Antibody Fv replacements against a Bradyrhizobium DUF6894 protein

The target is a DUF6894 domain-containing protein from Bradyrhizobium sp., possibly just one domain of it: MPRYFFNVYHDRALIDDEGEELPDKHTAWKEATMTTGQMLQSMDGSFLPGTEWRLEVTDEFANPLYVIHVIAEKPR

The starting Fv, with VH and VL each numbered sequentially: VH: QVQLQQPGSELVRPGASVKLSCKASGYLFIKYKFHWVKQRPGQGLEWIGNIYTTNGNTNYNEKFKRKATLTVDTSSNTAYMELSSLTSEDSAVYFCTVSGSQYWGQGTSVTVSS VL: DVVMTQTPLSLPVSLGDQASISCRSSQSLSPEAVFLYFHWYLQKPGQSPKLLIYKISNRASGVPDRFSGSGSGTDFTLKISRVEAEDLGVYFCSQRFDYLPTFGGGTKLEIK

Folding the sequences together gives this model.
């Protein structure tokens, strides 16, 4: 079963050094979207305008598969 | 699927050492990080440490730093844990696990008996 | 160390009942660490632990939909909507957001 890695970048890098075996990349994408939603909800206002948050999904060969960028802006 | 094979039991004397094995069968042994977990009878689980198969680097729970030594043999796809200076408190089931603890061996029951 | 405290320690039920198991951490788990490595395991007598719920709420392969997980911060819950005989055993929570994995003390689900 393929292994996928979920790296998070915000105020620091959280590198996934364990990974998770999932049946396919579609399942890895679902996991990435669920993780992004949970992360934003749990930040409790610490995700400030003018910053970005990024989740990167790679396969076990370090090939990037998906990237989710969350960018907060304060309009003028 | 990953399978982790561990011997069923070891009977050892106090003060001795024992070397436990965990043989992986599966397609990407080099990508594994092996964890070891202790369970005394009727009690919970304690993480002992892990070892990276790529470079042999280890991380230990401070409680076990002077008790356990982790190694790997990539040619045989086997992880090892050596427990030293055995006492009755070391009598337990010892599991190996990989993949974020998704795959577990069946455990080795170590009995330290005088 | 992050201490994981499970309640109850023993949960007697009748088949078909709902069951709820609580796990509380001694420190608030960061959102990044919690979503990656907070899991529930089921251990049946004489067997190794088996992964049940990973990353708080995701069912492992082959786990029936009567199992659900939730929680955040310090408080996490595993629920079983209708207990079946195959669900009996000891349930453990675990966390690893800080490179030192710790486990809850376990909750024994048993027929009363």
């Amino acid at each position: 079963m393929p292994r996928y890695f979920f790296n998070v970048y915000h105020d620091r890098a959280l590198i996934d050094d364990e990974g998770e075996e999932l049946p396919d990349k579609h399942t890895a994408w679902k996991e990435a979207t669920m993780t992004t939603g949970q992360m934003l909800q749990s930040m409790d206002g610490s995700f400030l305008p003018g910053t970005e948050w990024r989740l990167e999904v790679t396969d076990e060969f370090a090939n990037p598969l998906y990237v989710i960028h969350v960018i907060a802006e304060k309009p003028r | 699927q990953v399978q982790l094979q561990q011997p069923g039991s070891e009977l050892v004397r106090p003060g001795a050492s024992v070397k436990l094995s965990c043989k992986a069968s599966g397609y990407l042994f080099i990508k594994y990080k092996f964890h070891w977990v202790k369970q005394r009878p009727g009690q919970g689980l304690e993480w002992i440490g892990n070892i990276y198969t790529t470079n042999g680097n280890t991380n230990y729970n401070e409680k076990f730093k002077r008790k356990a030594t982790l190694t790997v043999d990539t040619s045989s796809n086997t992880a090892y844990m050596e427990l030293s200076s055995l006492t009755s408190e070391d009598s337990a089931v010892y599991f190996c696990t990989v993949s974020g603890s998704q795959y577990w061996g069946q455990g080795t029951s170590v009995t330290v008996s005088s | 160390d992050v201490v994981m405290t499970q309640t109850p320690l023993s949960l007697p039920v009748s088949l078909g009942d709902q069951a709820s198991i609580s796990c509380r951490s001694s420190q608030s788990l960061s959102p990044e660490a919690v979503f990656l490595y907070f899991h529930w395991y089921l251990q049946k007598p004489g067997q190794s632990p088996k992964l049940l719920i990973y990353k708080i709420s995701n069912r492992a392969s082959g786990v029936p939909d009567r199992f659900s997980g939730s929680g955040s911060g310090t408080d996490f819950t595993l629920k079983i909507s209708r207990v079946e005989a195959e669900d009996l055993g000891v349930y453990f929570c675990s966390q690893r957001f800080d490179y030192l994995p710790t486990f809850g003390g376990g909750t024994k689900l048993e027929i009363k």

Every structure and binding verdict here is computed, and none is measured.

The first mutant is VH Q102E, and the model expects diminished binding. The replacement puts a negative charge in CDR-H3, but neither this mutant nor the start has a reliable pose, so contacts can't explain the drop.

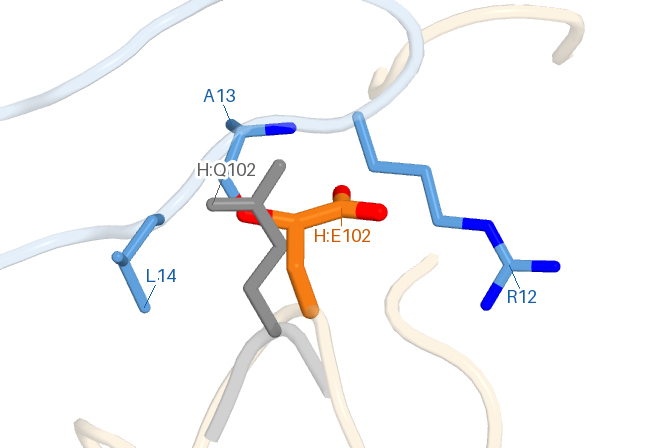
VH Q102E near target R12, A13 and L14, with the old binder overlaid on the new pose; old side chains are gray, new ones orange and target residues blue. In every panel, a dashed line is a polar contact in that particular model; the text follows the consensus of the predictions, so the two can differ.

Looking at VH G100H with VL E32L, the predicted verdict is neutral. CDR-H3 gains a ring and CDR-L1 trades an acid for a hydrophobe, yet the Fv still finds no settled position. The start remains the running best.

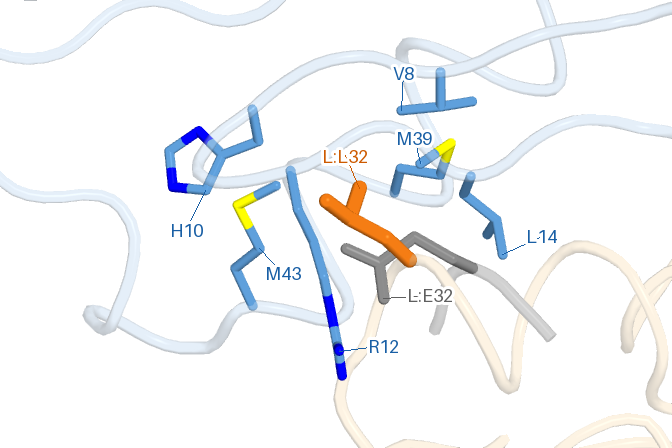
VL E32L with target V8, H10, R12, L14, M39 and M43.

With VH S99K and VL F35Y, modelled engagement wanes. They add a positive charge to CDR-H3 and a hydroxyl to CDR-L1. There is again no trustworthy pose to show which matters.

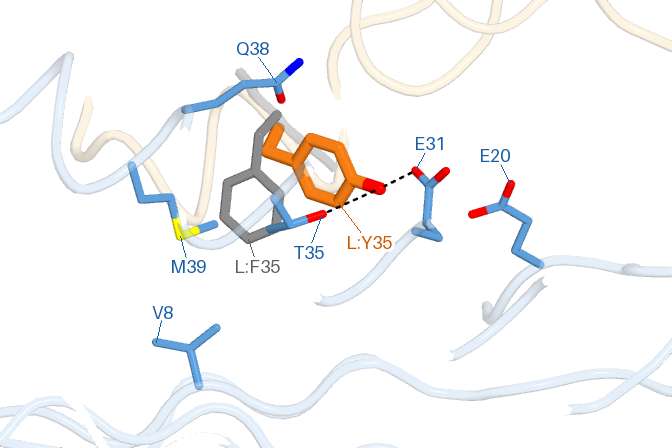
VL F35Y with target V8, T35, Q38 and M39.

Given VH Y27F and VH K31L, the model would expect weaker binding. Both make CDR-H1 greasier, removing a hydroxyl and a charge, but the placement is too uncertain to assign a cause.

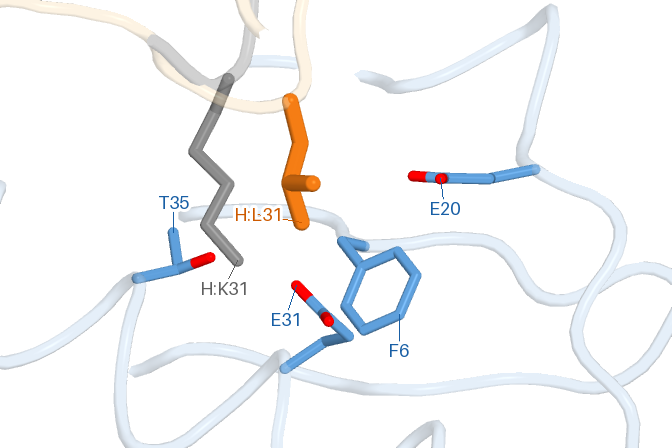
VH K31L near target F6, E20, E31 and T35, with the old binder overlaid on the new pose.

For VH S99T with VL Y54W, the computed verdict is unfavorable. A branched residue in CDR-H3 and a larger framework ring leave the docking unresolved, so we stay with the start.

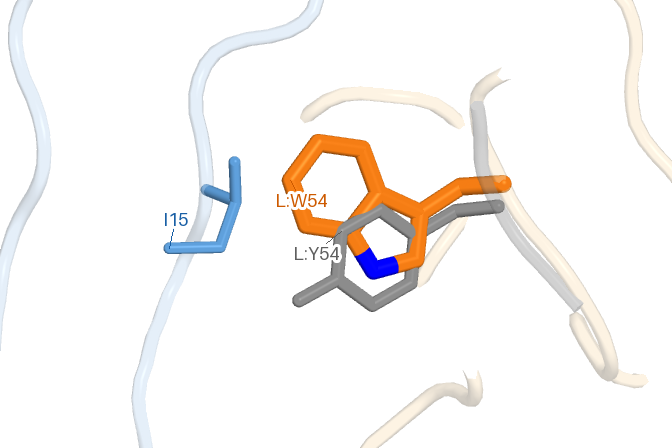
VL Y54W near target I15, with the old binder overlaid on the new pose.

With VH S99Q and VL N58R, predicted engagement intensifies, making this the running best. There is now a well-defined pose. VH Q99 lies against target R3, while VL R58 in CDR-L2 forms a salt bridge with target E31 and hydrogen bonds to target T35 and Q38. Arginine has the reach and charge that asparagine lacks, which plausibly suits this polar helix face, though the two replacements can't be judged separately.

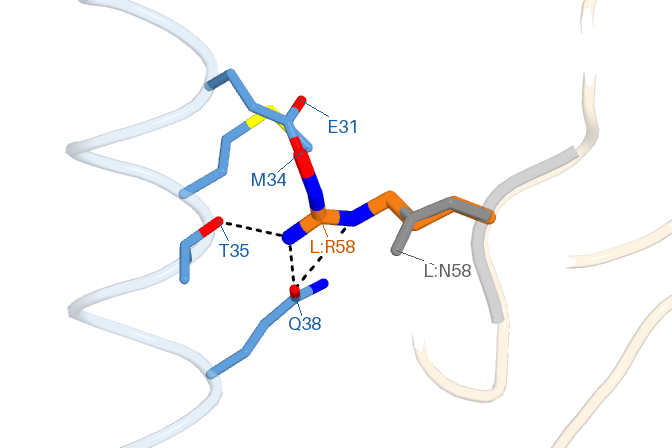
VL N58R with target E31, M34, T35 and Q38, with the old binder overlaid on the new pose.

Given VL P31I, expected binding is essentially unaltered. Proline and isoleucine both rest on target S42 and M43, so this CDR-L1 spot seems content with either nonpolar side chain. The running best keeps proline.

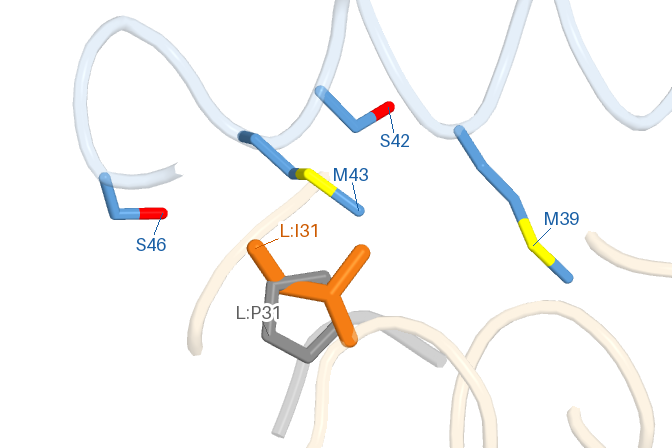
VL P31I with target M39, S42, M43 and S46.

Looking at VH F29Y with VL Y99A, the predicted verdict is favorable, and both carry forward. VH F29 in CDR-H1 has no consistent partner, whereas the tyrosine hydrogen bonds to the backbone of target R3 and packs against target R3, F5 and E60. A ring with a polar tip suits such a mixed patch. In CDR-L3, VL Y99 only grazes target D17, so alanine probably gives up little.

VL E32 also shifts, trading its contact with target V8 and hydrogen bond to target H10 for packing against that histidine and a backbone hydrogen bond with target W53. The gain belongs to the pair.

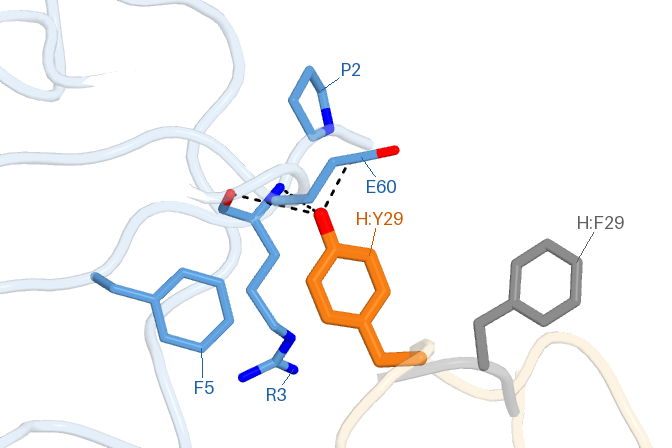
VH F29Y with target P2, R3, F5 and E60, with the old binder overlaid on the new pose.

With VL F35W and VL L36V, modelled engagement falls sharply and the pose becomes unreliable. In the running best, VL F35 sits against target T35, Q38 and M39 on the helix, and VL L36 just brushes target F6 and V8. Tryptophan may be too bulky there, although the shorter, branched valine could also disturb CDR-L1.

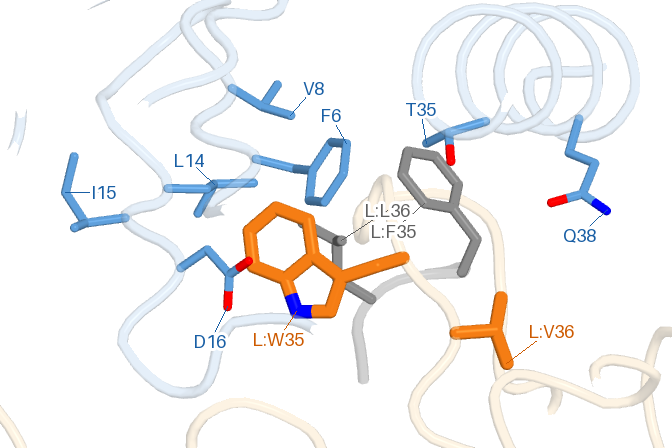
VL F35W and L36V with target F6, V8, L14, D16, T35 and Q38.

Given VH Y29F, VL F35L and VL R58N, the model expects much weaker binding, and it can no longer place the Fv. Three interactions are exposed at once: VH Y29's hydrogen bond to the target R3 backbone, VL F35's ring against the helix, and VL R58's bonds to target E31 and Q38. Any of them could account for the loss.

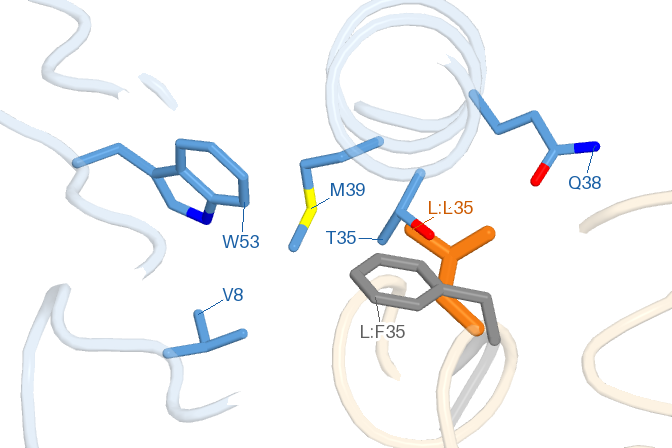
VL F35L with target V8, T35, Q38, M39 and W53.

For VH L28T, VH Q102E and VL A33E together, the computed verdict is favorable, and this becomes the running best. VH 28 makes no lasting contact as either residue. VH 102 goes from a hydrogen bond with target R3 to a salt bridge, and VL 33 goes from skimming target L14 to a salt bridge with target R12. Pairing acids with these arginines is a likely source of the gain. VH Q102E alone is predicted to hurt the start, so its value may depend on a pose that presents a partner.

Elsewhere, VH Y29 gains a hydrogen bond to target E21, and VH Q99 gains bonds to the backbone of target D17 and E18. VH K33 stops packing against target D17, and VL E32 loses its recently gained contacts with target H10 and W53.

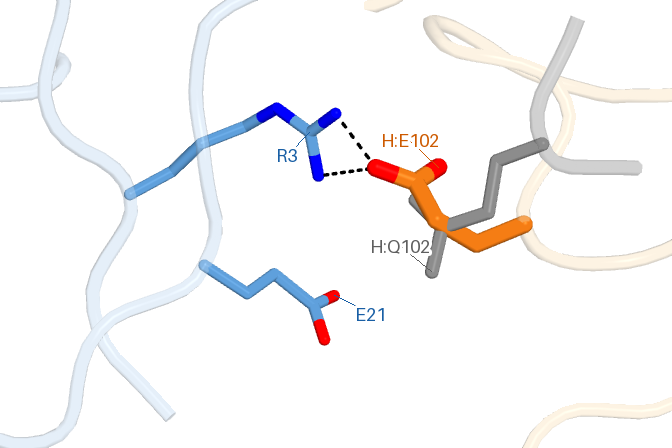
VH Q102E with target R3 and E21.

With VH Y29P and VL Y37D, predicted engagement drops steeply, leaving no dependable pose. VH Y29 had been hydrogen bonding to target E21 and the target M1 backbone while packing against target P2, R3 and E21. VL Y37 in CDR-L1 had been bonding to the backbone of target I15 and D17 and to the D17 side chain, and lying against target E18. Proline offers no hydrogen bond donor, and aspartate brings negative charge to an already acidic loop, so both are plausible culprits.

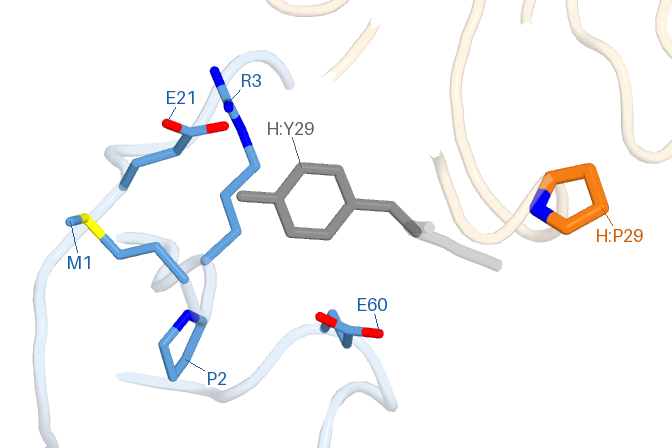
VH Y29P with target M1, P2, R3, E21 and E60, with the mutant overlaid on the earlier pose.

Given VH T53V, the model expects improved binding, and the running best takes it on. Neither residue at this CDR-H2 position makes steady contact with the target, so the effect looks indirect. VH Y27 gains a hydrogen bond to target R3, and VH Y29 leaves target M1 and E21 to pack against target F5. Swapping a hydroxyl for a methyl may reseat neighboring CDR-H1, but the contacts don't establish how.

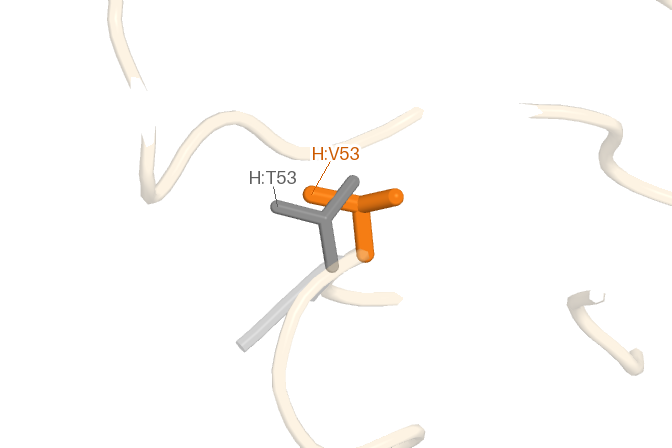
VH T53V, with no target residue close enough to draw.

Looking at VH Y27F with VL S57V, the predicted verdict is strongly unfavorable. Without its hydroxyl, VH 27 loses the hydrogen bond to target R3 and has no regular partner. VL 57 in CDR-L2 only grazes target Q38 either way, while VL Y37 loses its bond to the target D17 backbone. The missing hydroxyl is the most direct suspect, but it isn't tested alone.

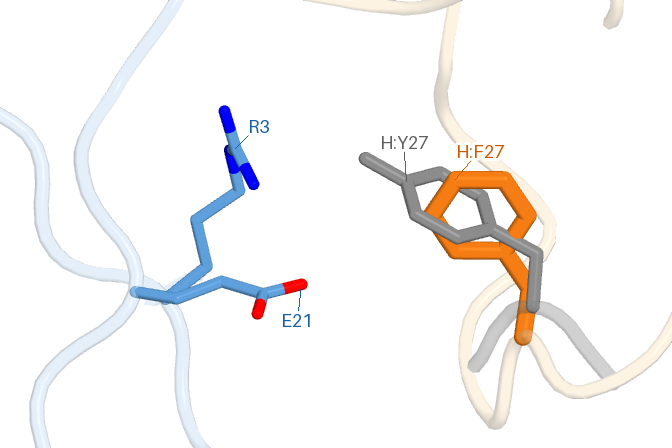
VH Y27F with target R3 and E21.

With VH G100F, VH Y103F and VL F35W, modelled engagement weakens greatly and the placement turns uncertain. VH G100 lies just within reach of target R3 and E18, where a ring may not fit. VH Y103 packs against target E21 and donates a hydrogen bond that phenylalanine cannot. VL F35W again enlarges the ring facing target T35, Q38 and M39, and again comes with other changes.

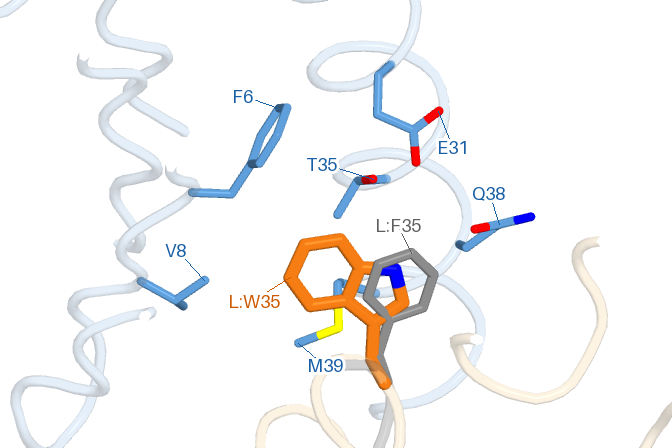
VL F35W with target F6, V8, E31, T35, Q38 and M39.

Given VH Y103N and VL R58S, expected binding is greatly diminished, with no reliable pose. Asparagine probably can't match tyrosine's reach and packing at target E21. Serine is too short and uncharged to reproduce arginine's packing and salt bridge at target E31 or its hydrogen bond to target Q38. Either loss could matter.

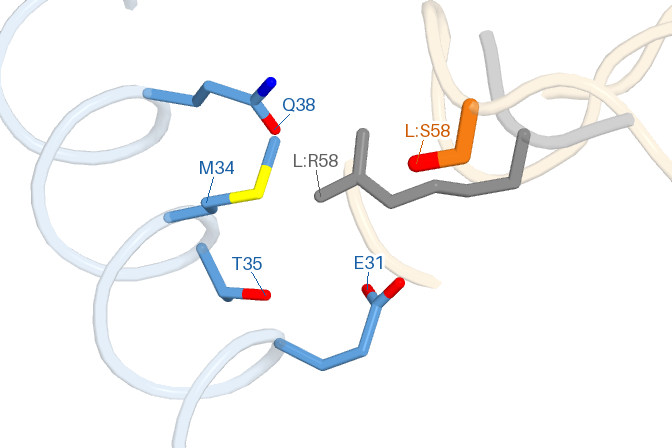
VL R58S with target E31, M34, T35 and Q38.

The best design overall is the VH T53V mutant, which also carries VH L28T, F29Y, S99Q and Q102E and VL A33E, N58R and Y99A. It has a confident modelled interface and is predicted to bind far better than the start: VH: QVQLQQPGSELVRPGASVKLSCKASGYTYIKYKFHWVKQRPGQGLEWIGNIYVTNGNTNYNEKFKRKATLTVDTSSNTAYMELSSLTSEDSAVYFCTVQGSEYWGQGTSVTVSS VL: DVVMTQTPLSLPVSLGDQASISCRSSQSLSPEEVFLYFHWYLQKPGQSPKLLIYKISRRASGVPDRFSGSGSGTDFTLKISRVEAEDLGVYFCSQRFDALPTFGGGTKLEIK

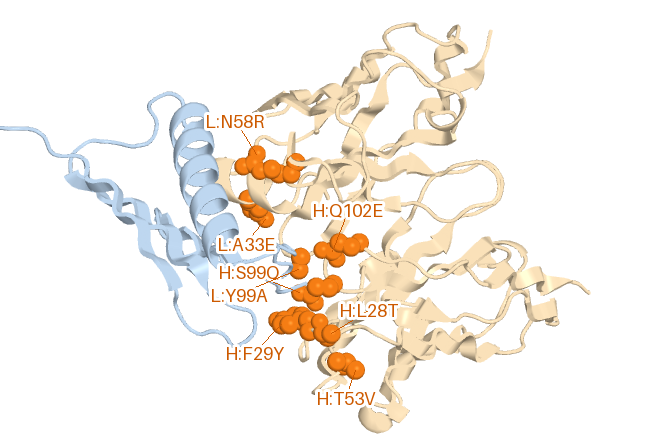
The final complex, with the target pale blue, the binder pale orange and side chains that differ from the start as orange spheres.

The predictions favor a binder that answers this target's charges one by one. That means acids at VH 102 and VL 33 for target R3 and R12, and arginine at VL 58 for target E31. The acidic target loop takes bases, with VH K33 and VL R96 at D17 and VL K55 at E20. It also takes hydrogen bonds from VH Q99 to its backbone and from VL H39 to target E18.

Tyrosines supply much of the rest: VH Y27 and Y29 around target R3, VH Y103 at target E21, VL Y37 at target D17 and VL Y54 at target E20. In CDR-L1, the favored design has F35 and a nonpolar residue at 31 against the target helix, L36 against target L14 and D16, and E32 bonding to target H10 and W53. Valine is preferred over threonine at VH 53, away from the interface.

The predictions argue against removing the contacting tyrosines or their hydroxyls, shortening VL R58, resizing VL F35, crowding VH G100 or aiming an acid at the acidic loop. These warnings come from combined replacements, so treat each as a likely risk whose individual cost is unknown.